# An antibody Fv against the acetolactate synthase isozyme II small subunit

Target, the AHAS-II small subunit from Gammaproteobacteria: MQRYDLTLKAEKRPETLERILRVVRHRGFEVLTLNAQNCGNQFEITLSVQSERAIELLTYQLSKLIDVTVIE

Starting binder, with heavy (HC) and light (LC) chains each numbered sequentially: VH: QVQLVQSGAEVKKPGASVKVSCKASGYTFTYAYYNWMRQAPGQGLEWMGWIEPNKVDTKYADKFQGRVTFTLDTSISTAYMELSRLRSDDTAVYYCARRLLSTGYFEYWGQGTLVTVSS VL: DVVMTQSPLSLPVTLGQPASISCRSSQSLPEYLLKRKFHWYLQKPGQSPQLLIYKVSNRASGVPDRFSGSGSGTDFTLKISRVEAEDVGVYYCMQSSNFTWTFGQGTKLEIK

Computed backbone of the complex, before any changes:
């Protein structure tokens, strides 16, 4: 079981946060913490997750979301 | 094992363009951002920007905006940096580095490519 | 833009003695973000830069435990408990902000 911290910038749409969290769950990661702040028309999101799976399985899928502009 | 192998040294005249390649191996090419840095002789490291392979988005440092272009060819796991309208102060070693999507640091670097711009 | 200021820029050290390098960021971030966004690199003579310390205090693979990192707020420190000949090179701090990356000016460590 490993923990990972991610920072994302995403376009702000009604479904954006829900879509991100749905991907996290579908890829088998448990959310430990979530912070989302408005920055103009975008969200800056800090997300802590844990899983026995490789983080690339999650970050690759998040990077394909049209709303997600960058991940760190 | 992760490896980034860059193209060889280049000598260019002012006003020309240069294109440096960075071939990745030992991991899934689409799991990382490809960053470019440069280092003029006797000077420090300077970040130039990144390209990501999935949506092909780019970010360029303000200093290079309008002169640098990043591209990639996923079929051969290769990233490219092209710098146009070269000046003598563009003489530097150019590095590519990989950044995993989950990290904020560059763990693997290419060997560097010397670009010399002289009259 | 973030400015990273290293001190000293030149660091001559006697073999076996400790060394300390400071880096100050012009941008104040919440501590939980700073831990993730601040790193150190070493560039040995004639080589590419190599990751030395990531996320303030974590040693990269193969880095000896005589290297340690610390810091918070805007002030960060790299320490070498006993300098060895292989430690010669230029040390860079690096920080990300708004998905851009900024290096410090570098600190050249030399054996005197």
């Amino acid at each position: 079981m490993q923990r990972y911290d991610l920072t994302l910038k995403a376009e702000k749409r009604p479904e954006t946060l829900e879509r991100i969290l749905r991907v996290v769950r579908h890829r088998g990661f448990e959310v430990l913490t979530l912070n989302a702040q408005n920055c103009g028309n975008q969200f800056e999101i800090t997300l802590s997750v844990q899983s026995e799976r490789a983080i690339e399985l999650l970050t690759y899928q998040l990077s394909k979301l049209i709303d997600v502009t960058v991940i760190e | 094992q992760v490896q980034l192998v860059q193209s060889g040294a280049e000598v260019k005249k002012p006003g020309a363009s240069v294109k440096v390649s960075c071939k990745a191996s030992g991991y899934t090419f689409t799991y990382a951002y490809y960053n470019w840095m440069r280092q003029a002789p006797g000077q420090g490291l300077e970040w130039m920007g990144w390209i990501e392979p999935n949506k092909v988005d780019t970010k360029y440092a303000d200093k290079f905006q309008g002169r640098v272009t990043f591209t990639l060819d996923t079929s051969i796991s290769t990233a490219y940096m092209e710098l146009s309208r070269l000046r003598s102060d563009d003489t530097a070693v150019y590095y590519c580095a990989r950044r995993l999507l989950s990290t904020g640091y560059f763990e693997y670097w290419g060997q560097g490519t010397l670009v010399t711009v002289s009259s | 833009d973030v400015v990273m200021t290293q001190s000293p820029l030149s660091l001559p050290v006697t073999l076996g003695q400790p060394a300390s390098i400071s880096c100050r960021s012009s941008q104040s971030l919440p501590e939980y973000l700073l831990k993730r966004k601040f790193h150190w690199y070493l560039q040995k003579p004639g080589q590419s830069p190599q990751l030395l310390i990531y996320k303030v205090s974590n040693r990269a693979s193969g880095v000896p435990d005589r290297f340690s990192g610390s810091g918070s707020g805007t002030d960060f420190t790299l320490k070498i408990s006993r300098v060895e000949a292989e430690d010669v090179g230029v040390y860079y701090c690096m920080q990300s902000s708004n998905f851009t990356w900024t290096f410090g000016q570098g600190t050249k460590l030399e054996i005197k």

All structures and binding effects here are computed predictions, not measurements.

## The CDR3 loops at the target's last strand

Problem 1. LC Trp101 only grazes target Glu72. Would you expect LC W101Y to loosen the binder's hold?

Solution. No, the predicted hold tightens, and this variant becomes the incumbent, the design that later trials build on and must beat. Tyr101 hydrogen-bonds to Glu72, probably because its hydroxyl suits the carboxylate. Elsewhere, HC Arg99 gains packing against target Glu72, LC Phe99 meets target Ile71, and LC Lys37 hydrogen-bonds to target Thr7.

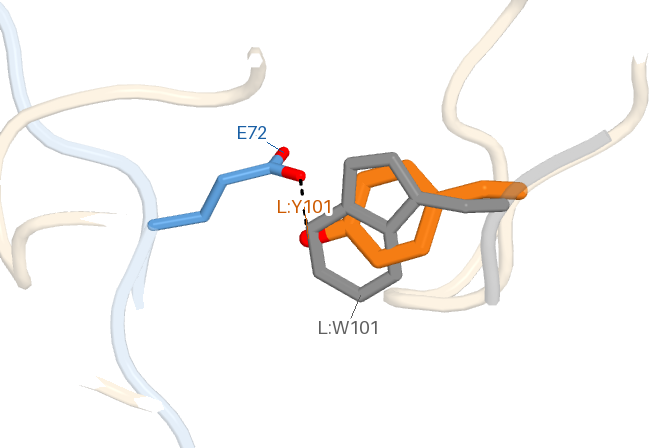
LC W101Y beside target Glu72, with the old side chain gray, the new one orange and the target blue. Only one of the repeated predictions is pictured each time, with dashes for its possible hydrogen bonds; only those that persist from model to model count as bonds in the text.

Problem 2. HC Arg99 hydrogen-bonds to the backbone of target Ile71 and lies against Glu72. What is HC R99K likely to do to binding?

Solution. It is predicted to diminish it, so Arg99 stays. Lysine keeps the charge and backbone bond but loses the Glu72 packing, which may need arginine's broad, flat tip. LC Lys37 also loses its bond to target Thr7, although LC Tyr32 and Arg36 gain bonds to target Gln37 and Ser48.

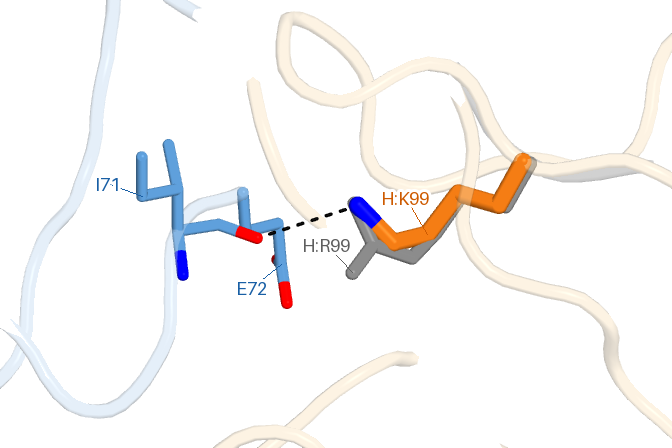
HC R99K with target Ile71 and Glu72.

## The CDR1 loops

Problem 3. HC Tyr31 rests against Glu56 and Tyr60 on a target helix. Rate HC Y31R as positive, negative or null for affinity.

Solution. Strongly negative, by prediction, and the incumbent stands. The variant has no reliable modelled pose. Arginine might seem a good partner for Glu56, but the result suggests that aromatic packing matters more here than complementary charge.

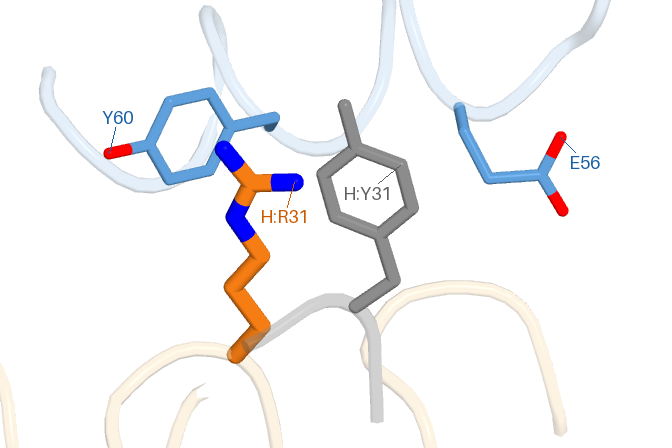
HC Y31R with target Glu56 and Tyr60.

Problem 4. LC Lys37 forms a salt bridge with target Glu72 and a hydrogen bond with target Thr7. What happens to binding in the LC K37L variant?

Solution. Computed binding drops sharply, so Lys37 is retained. The variant cannot be placed on the target with confidence. Leucine can make neither polar interaction, and probably leaves the glutamate's charge less well compensated.

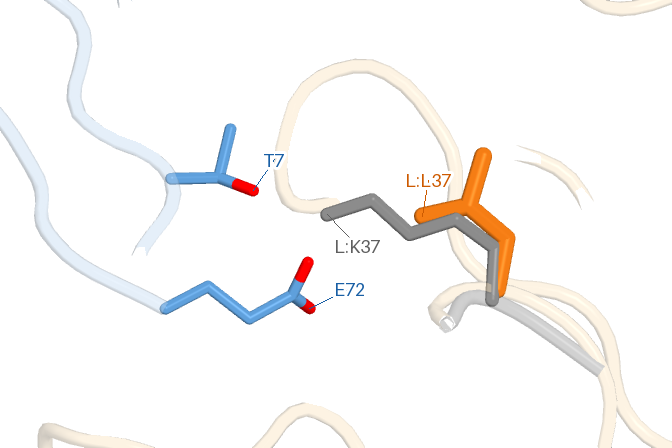
LC K37L laid onto the incumbent's pose, with target Thr7 and Glu72.

Problem 5. HC Tyr33 packs against target Val70 and hydrogen-bonds to the Ile71 backbone. Would you expect HC Y33M to loosen the hold?

Solution. Yes, the modelled hold loosens, and the swap is dropped. Methionine still reaches Val70 but has no hydroxyl to offer the backbone, a plausible cause of the decline. The bond from LC Lys37 to target Thr7 also disappears.

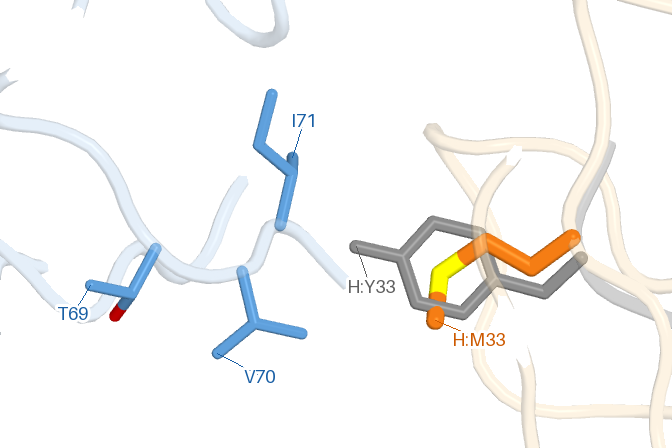
HC Y33M with target Thr69, Val70 and Ile71.

Problem 6. HC Tyr33 engages target Val70 and Ile71, while HC Thr103, in CDR3, just brushes target Glu72. What are HC Y33F and T103K together likely to do to binding?

Solution. They are expected to diminish it, and neither is kept. Phe33 scarcely reaches Val70 and Ile71, and Lys103 makes only marginal contact with Glu72. LC Lys37 loses its bond to target Thr7, while new hydrogen bonds join the backbones of HC Leu101 and target Glu72, LC Tyr32 and target Asn35, and LC Arg36 and target Ser48. The missing hydroxyl may again matter, but this trial cannot separate the swaps.

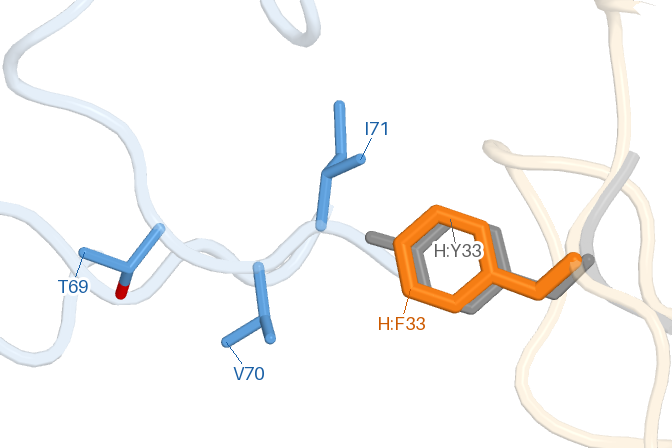
HC Y33F with target Thr69, Val70 and Ile71.

## The target helix and the surroundings of Glu72

Problem 7. HC Ser102 touches Ile55 on the target helix. Is HC S102W positive, negative or null for affinity?

Solution. Null, most likely: the prediction is about the same, and Ser102 stays. Tryptophan spreads across target Tyr4, Ile55, Glu56 and Thr59. The contacts do not explain why this wider coverage brings no gain.

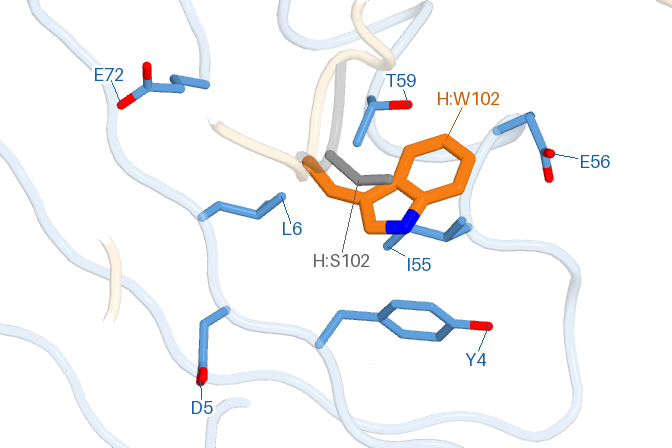
HC S102W with target residues including Tyr4, Ile55, Glu56 and Thr59.

Problem 8. HC Lys55 hydrogen-bonds to the backbone of target Ser63, Leu65 and Val68, and leans on target Lys64. What happens to binding with HC K55F?

Solution. Predicted binding falls steeply, leaving the incumbent in place. No dependable pose emerges. Lysine's ammonium group probably satisfies backbone carbonyls exposed where the helix ends, which a phenyl ring cannot do.

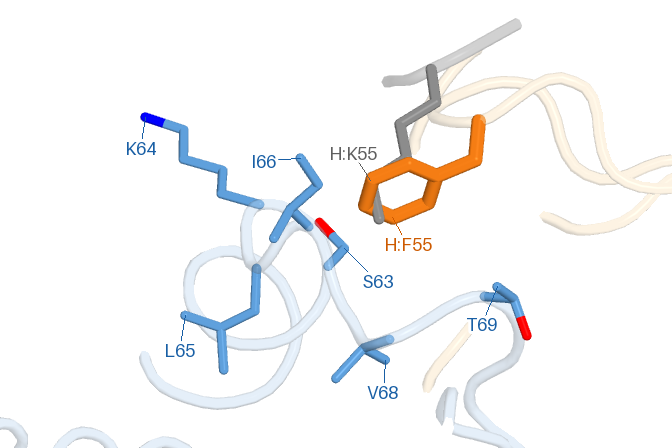
HC K55F with target residues including Ser63, Lys64, Leu65 and Val68.

Problem 9. LC Ser96 hydrogen-bonds to target Glu72. Would you expect LC S96R to loosen the binder's grip?

Solution. Yes, it loosens in the prediction, so serine remains. Arg96 forms salt bridges with target Glu44 and Glu72 and packs against the latter, while LC Phe99 loses its packing on target Ile71. Fitting another large cation near LC Lys37 and HC Arg99 may cost more than the bridges return.

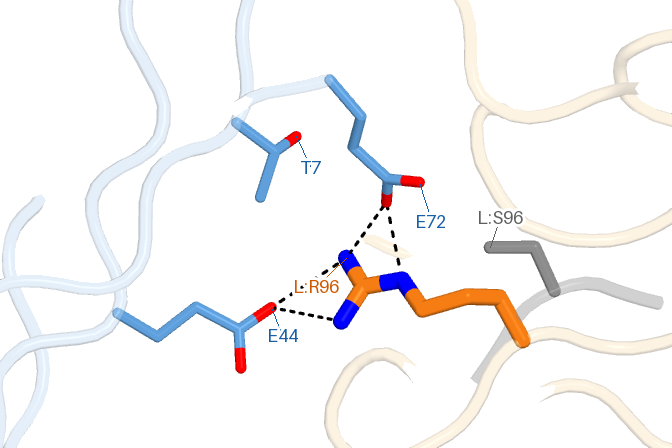
LC S96R with target Thr7, Glu44 and Glu72.

Problem 10. HC Gly104 makes only glancing contact with target Glu72. What is HC G104S likely to do to binding?

Solution. It is predicted to enhance it greatly, and the swap joins the incumbent. Ser104 packs against Glu72, although LC Tyr32 no longer rests on target Thr46. A small side chain may fill a gap, and replacing flexible glycine may also steady the loop.

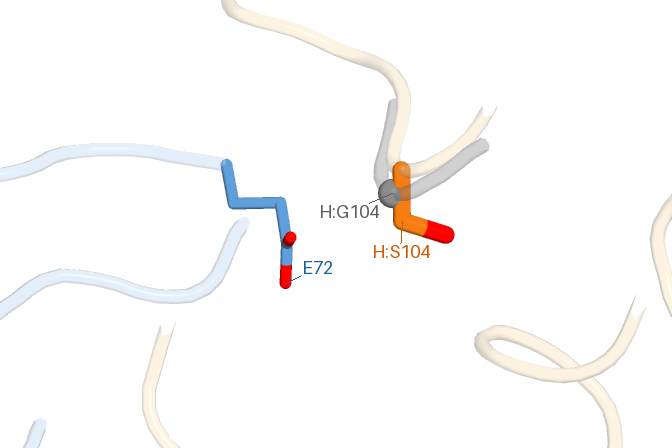
HC G104S with target Glu72.

## HC CDR1 and CDR2 across strand and helix

Problem 11. With HC Ser104 in place, HC Tyr33 lies against target Val70 and Ile71 and still bonds to the Ile71 backbone. Rate HC Y33M as positive, negative or null in this setting.

Solution. Negative for predicted affinity, so Tyr33 stays. Methionine retains only the Val70 contact. This time LC Lys37 loses no bond, which strengthens the inference that tyrosine's own contacts are what count.

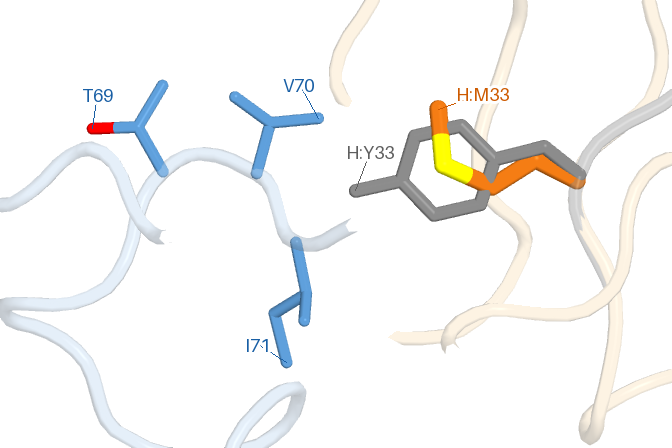
HC Y33M with target Thr69, Val70 and Ile71.

Problem 12. HC Asn54 touches target Tyr60 and hydrogen-bonds to target Ser63, while HC Asp57 hardly reaches target Thr69. What happens to binding with HC N54V and D57L together?

Solution. Computed binding goes up, and both swaps enter the incumbent. Val54 gives up the hydrogen bond but nestles against target Tyr60, Ser63 and Lys64, and Leu57 covers Thr69. HC Thr30 gains contact with target Tyr60, while LC Phe99 loses its packing on target Ile71. Nonpolar side chains seem to suit the ring and carbon-rich surfaces of this patch, though neither swap can be credited alone.

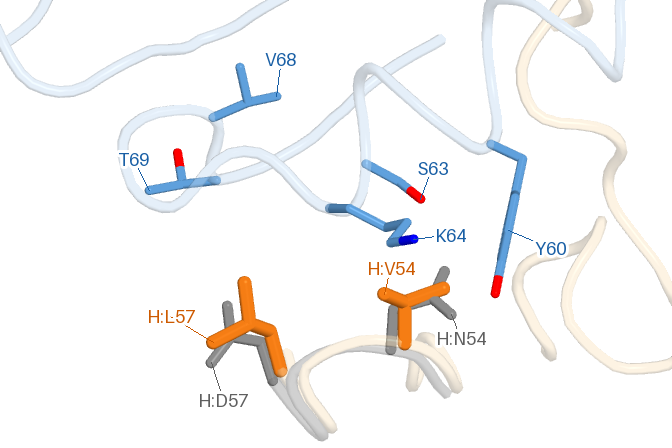
HC N54V and D57L with target Tyr60, Ser63, Lys64, Val68 and Thr69.

Problem 13. HC Thr30 sits against target Tyr60, and HC Leu57 against target Thr69. Would you expect HC T30S with L57F to loosen the hold?

Solution. No, the predicted hold is essentially unchanged, and the incumbent stands. Both new residues keep the same partners, and LC Phe99 regains target Ile71. These positions appear tolerant of size changes, unless opposing effects cancel.

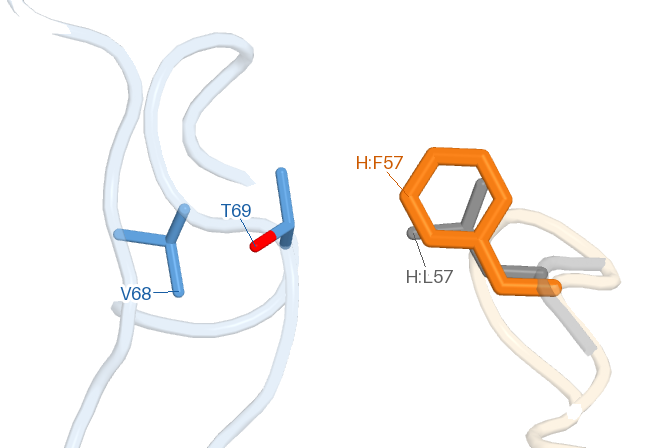
HC L57F with target Val68 and Thr69.

## The LC loops and HC CDR3 on the target strands

Problem 14. HC Ser104 packs against target Glu72, and LC Arg36 lies on target Asp5, forming a salt bridge with it. What are HC S104T and LC R36K together likely to do to binding?

Solution. They diminish modelled binding, and both are set aside. Thr104 still touches Glu72. Lys36 leaves Asp5 and hydrogen-bonds to target Thr7, which loses its bond to LC Lys37. The lost salt bridge, crowding by threonine's extra methyl group, or both could be responsible.

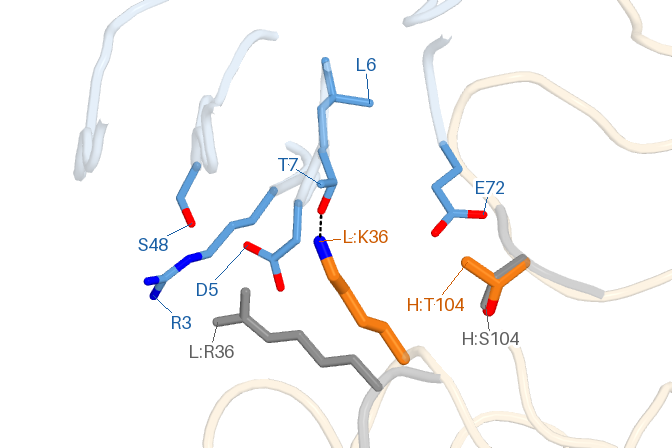
LC R36K and HC S104T with target residues including Asp5, Thr7 and Glu72.

Problem 15. LC Tyr101 both hydrogen-bonds to and packs against target Glu72. Rate LC Y101D as positive, negative or null for affinity.

Solution. The prediction is strongly negative, and Tyr101 is kept. There is no trustworthy pose from which to read contacts. Aspartate is much shorter than tyrosine or tryptophan, and its negative charge probably repels Glu72.

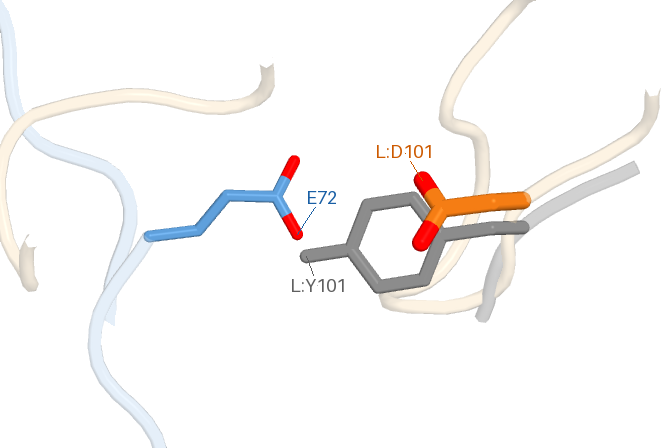
LC Y101D with target Glu72.

## The whole interface

The best design comes from trial 12 and carries LC W101Y with HC G104S, N54V and D57L. It is predicted to bind far better than the starting design, and its interface is modelled with confidence.

Its sequence: VH: QVQLVQSGAEVKKPGASVKVSCKASGYTFTYAYYNWMRQAPGQGLEWMGWIEPVKVLTKYADKFQGRVTFTLDTSISTAYMELSRLRSDDTAVYYCARRLLSTSYFEYWGQGTLVTVSS VL: DVVMTQSPLSLPVTLGQPASISCRSSQSLPEYLLKRKFHWYLQKPGQSPQLLIYKVSNRASGVPDRFSGSGSGTDFTLKISRVEAEDVGVYYCMQSSNFTYTFGQGTKLEIK

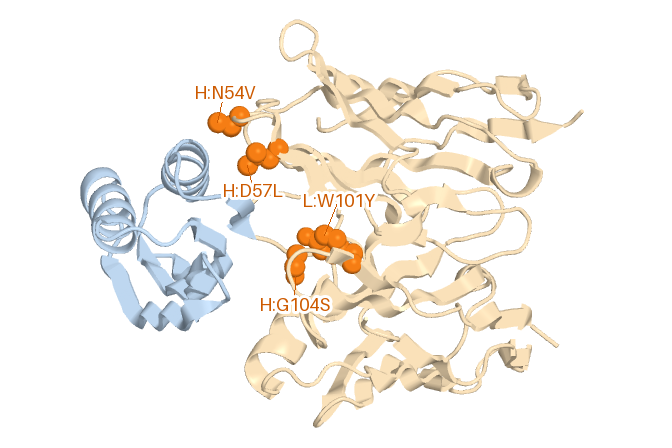
The whole final complex, with the target pale blue, the binder pale orange and side chains that differ from the start as orange spheres.

Around target Glu72, the predictions favor a close-fitting polar shell: positive charges from LC Lys37 and HC Arg99, hydroxyls from LC Ser96 and Tyr101, and a small serine at HC 104. They argue against adding an acid at LC 101, removing the charge at LC 37, shortening HC Arg99 to lysine or placing a bulky cation at LC 96.

The target's exposed backbone appears to want hydrogen-bond partners: HC Tyr33 and Arg99 at Ile71, and HC Lys55 at the end of the helix. Nonpolar replacements at HC 33 and 55 fare poorly in the models.

Along the helix and at target Thr69, the predictions favor aromatic HC Tyr31 and the nonpolar pair HC Val54 and Leu57. LC Arg36 is worth keeping opposite target Asp5, though it is only changed alongside another swap. HC Trp50 and Leu101 and LC Asn98 and Phe99 also line the interface, but no trial varies them. Extra bulk at HC 102 brings no predicted benefit, so favor well-matched chemistry over simply covering more of the target.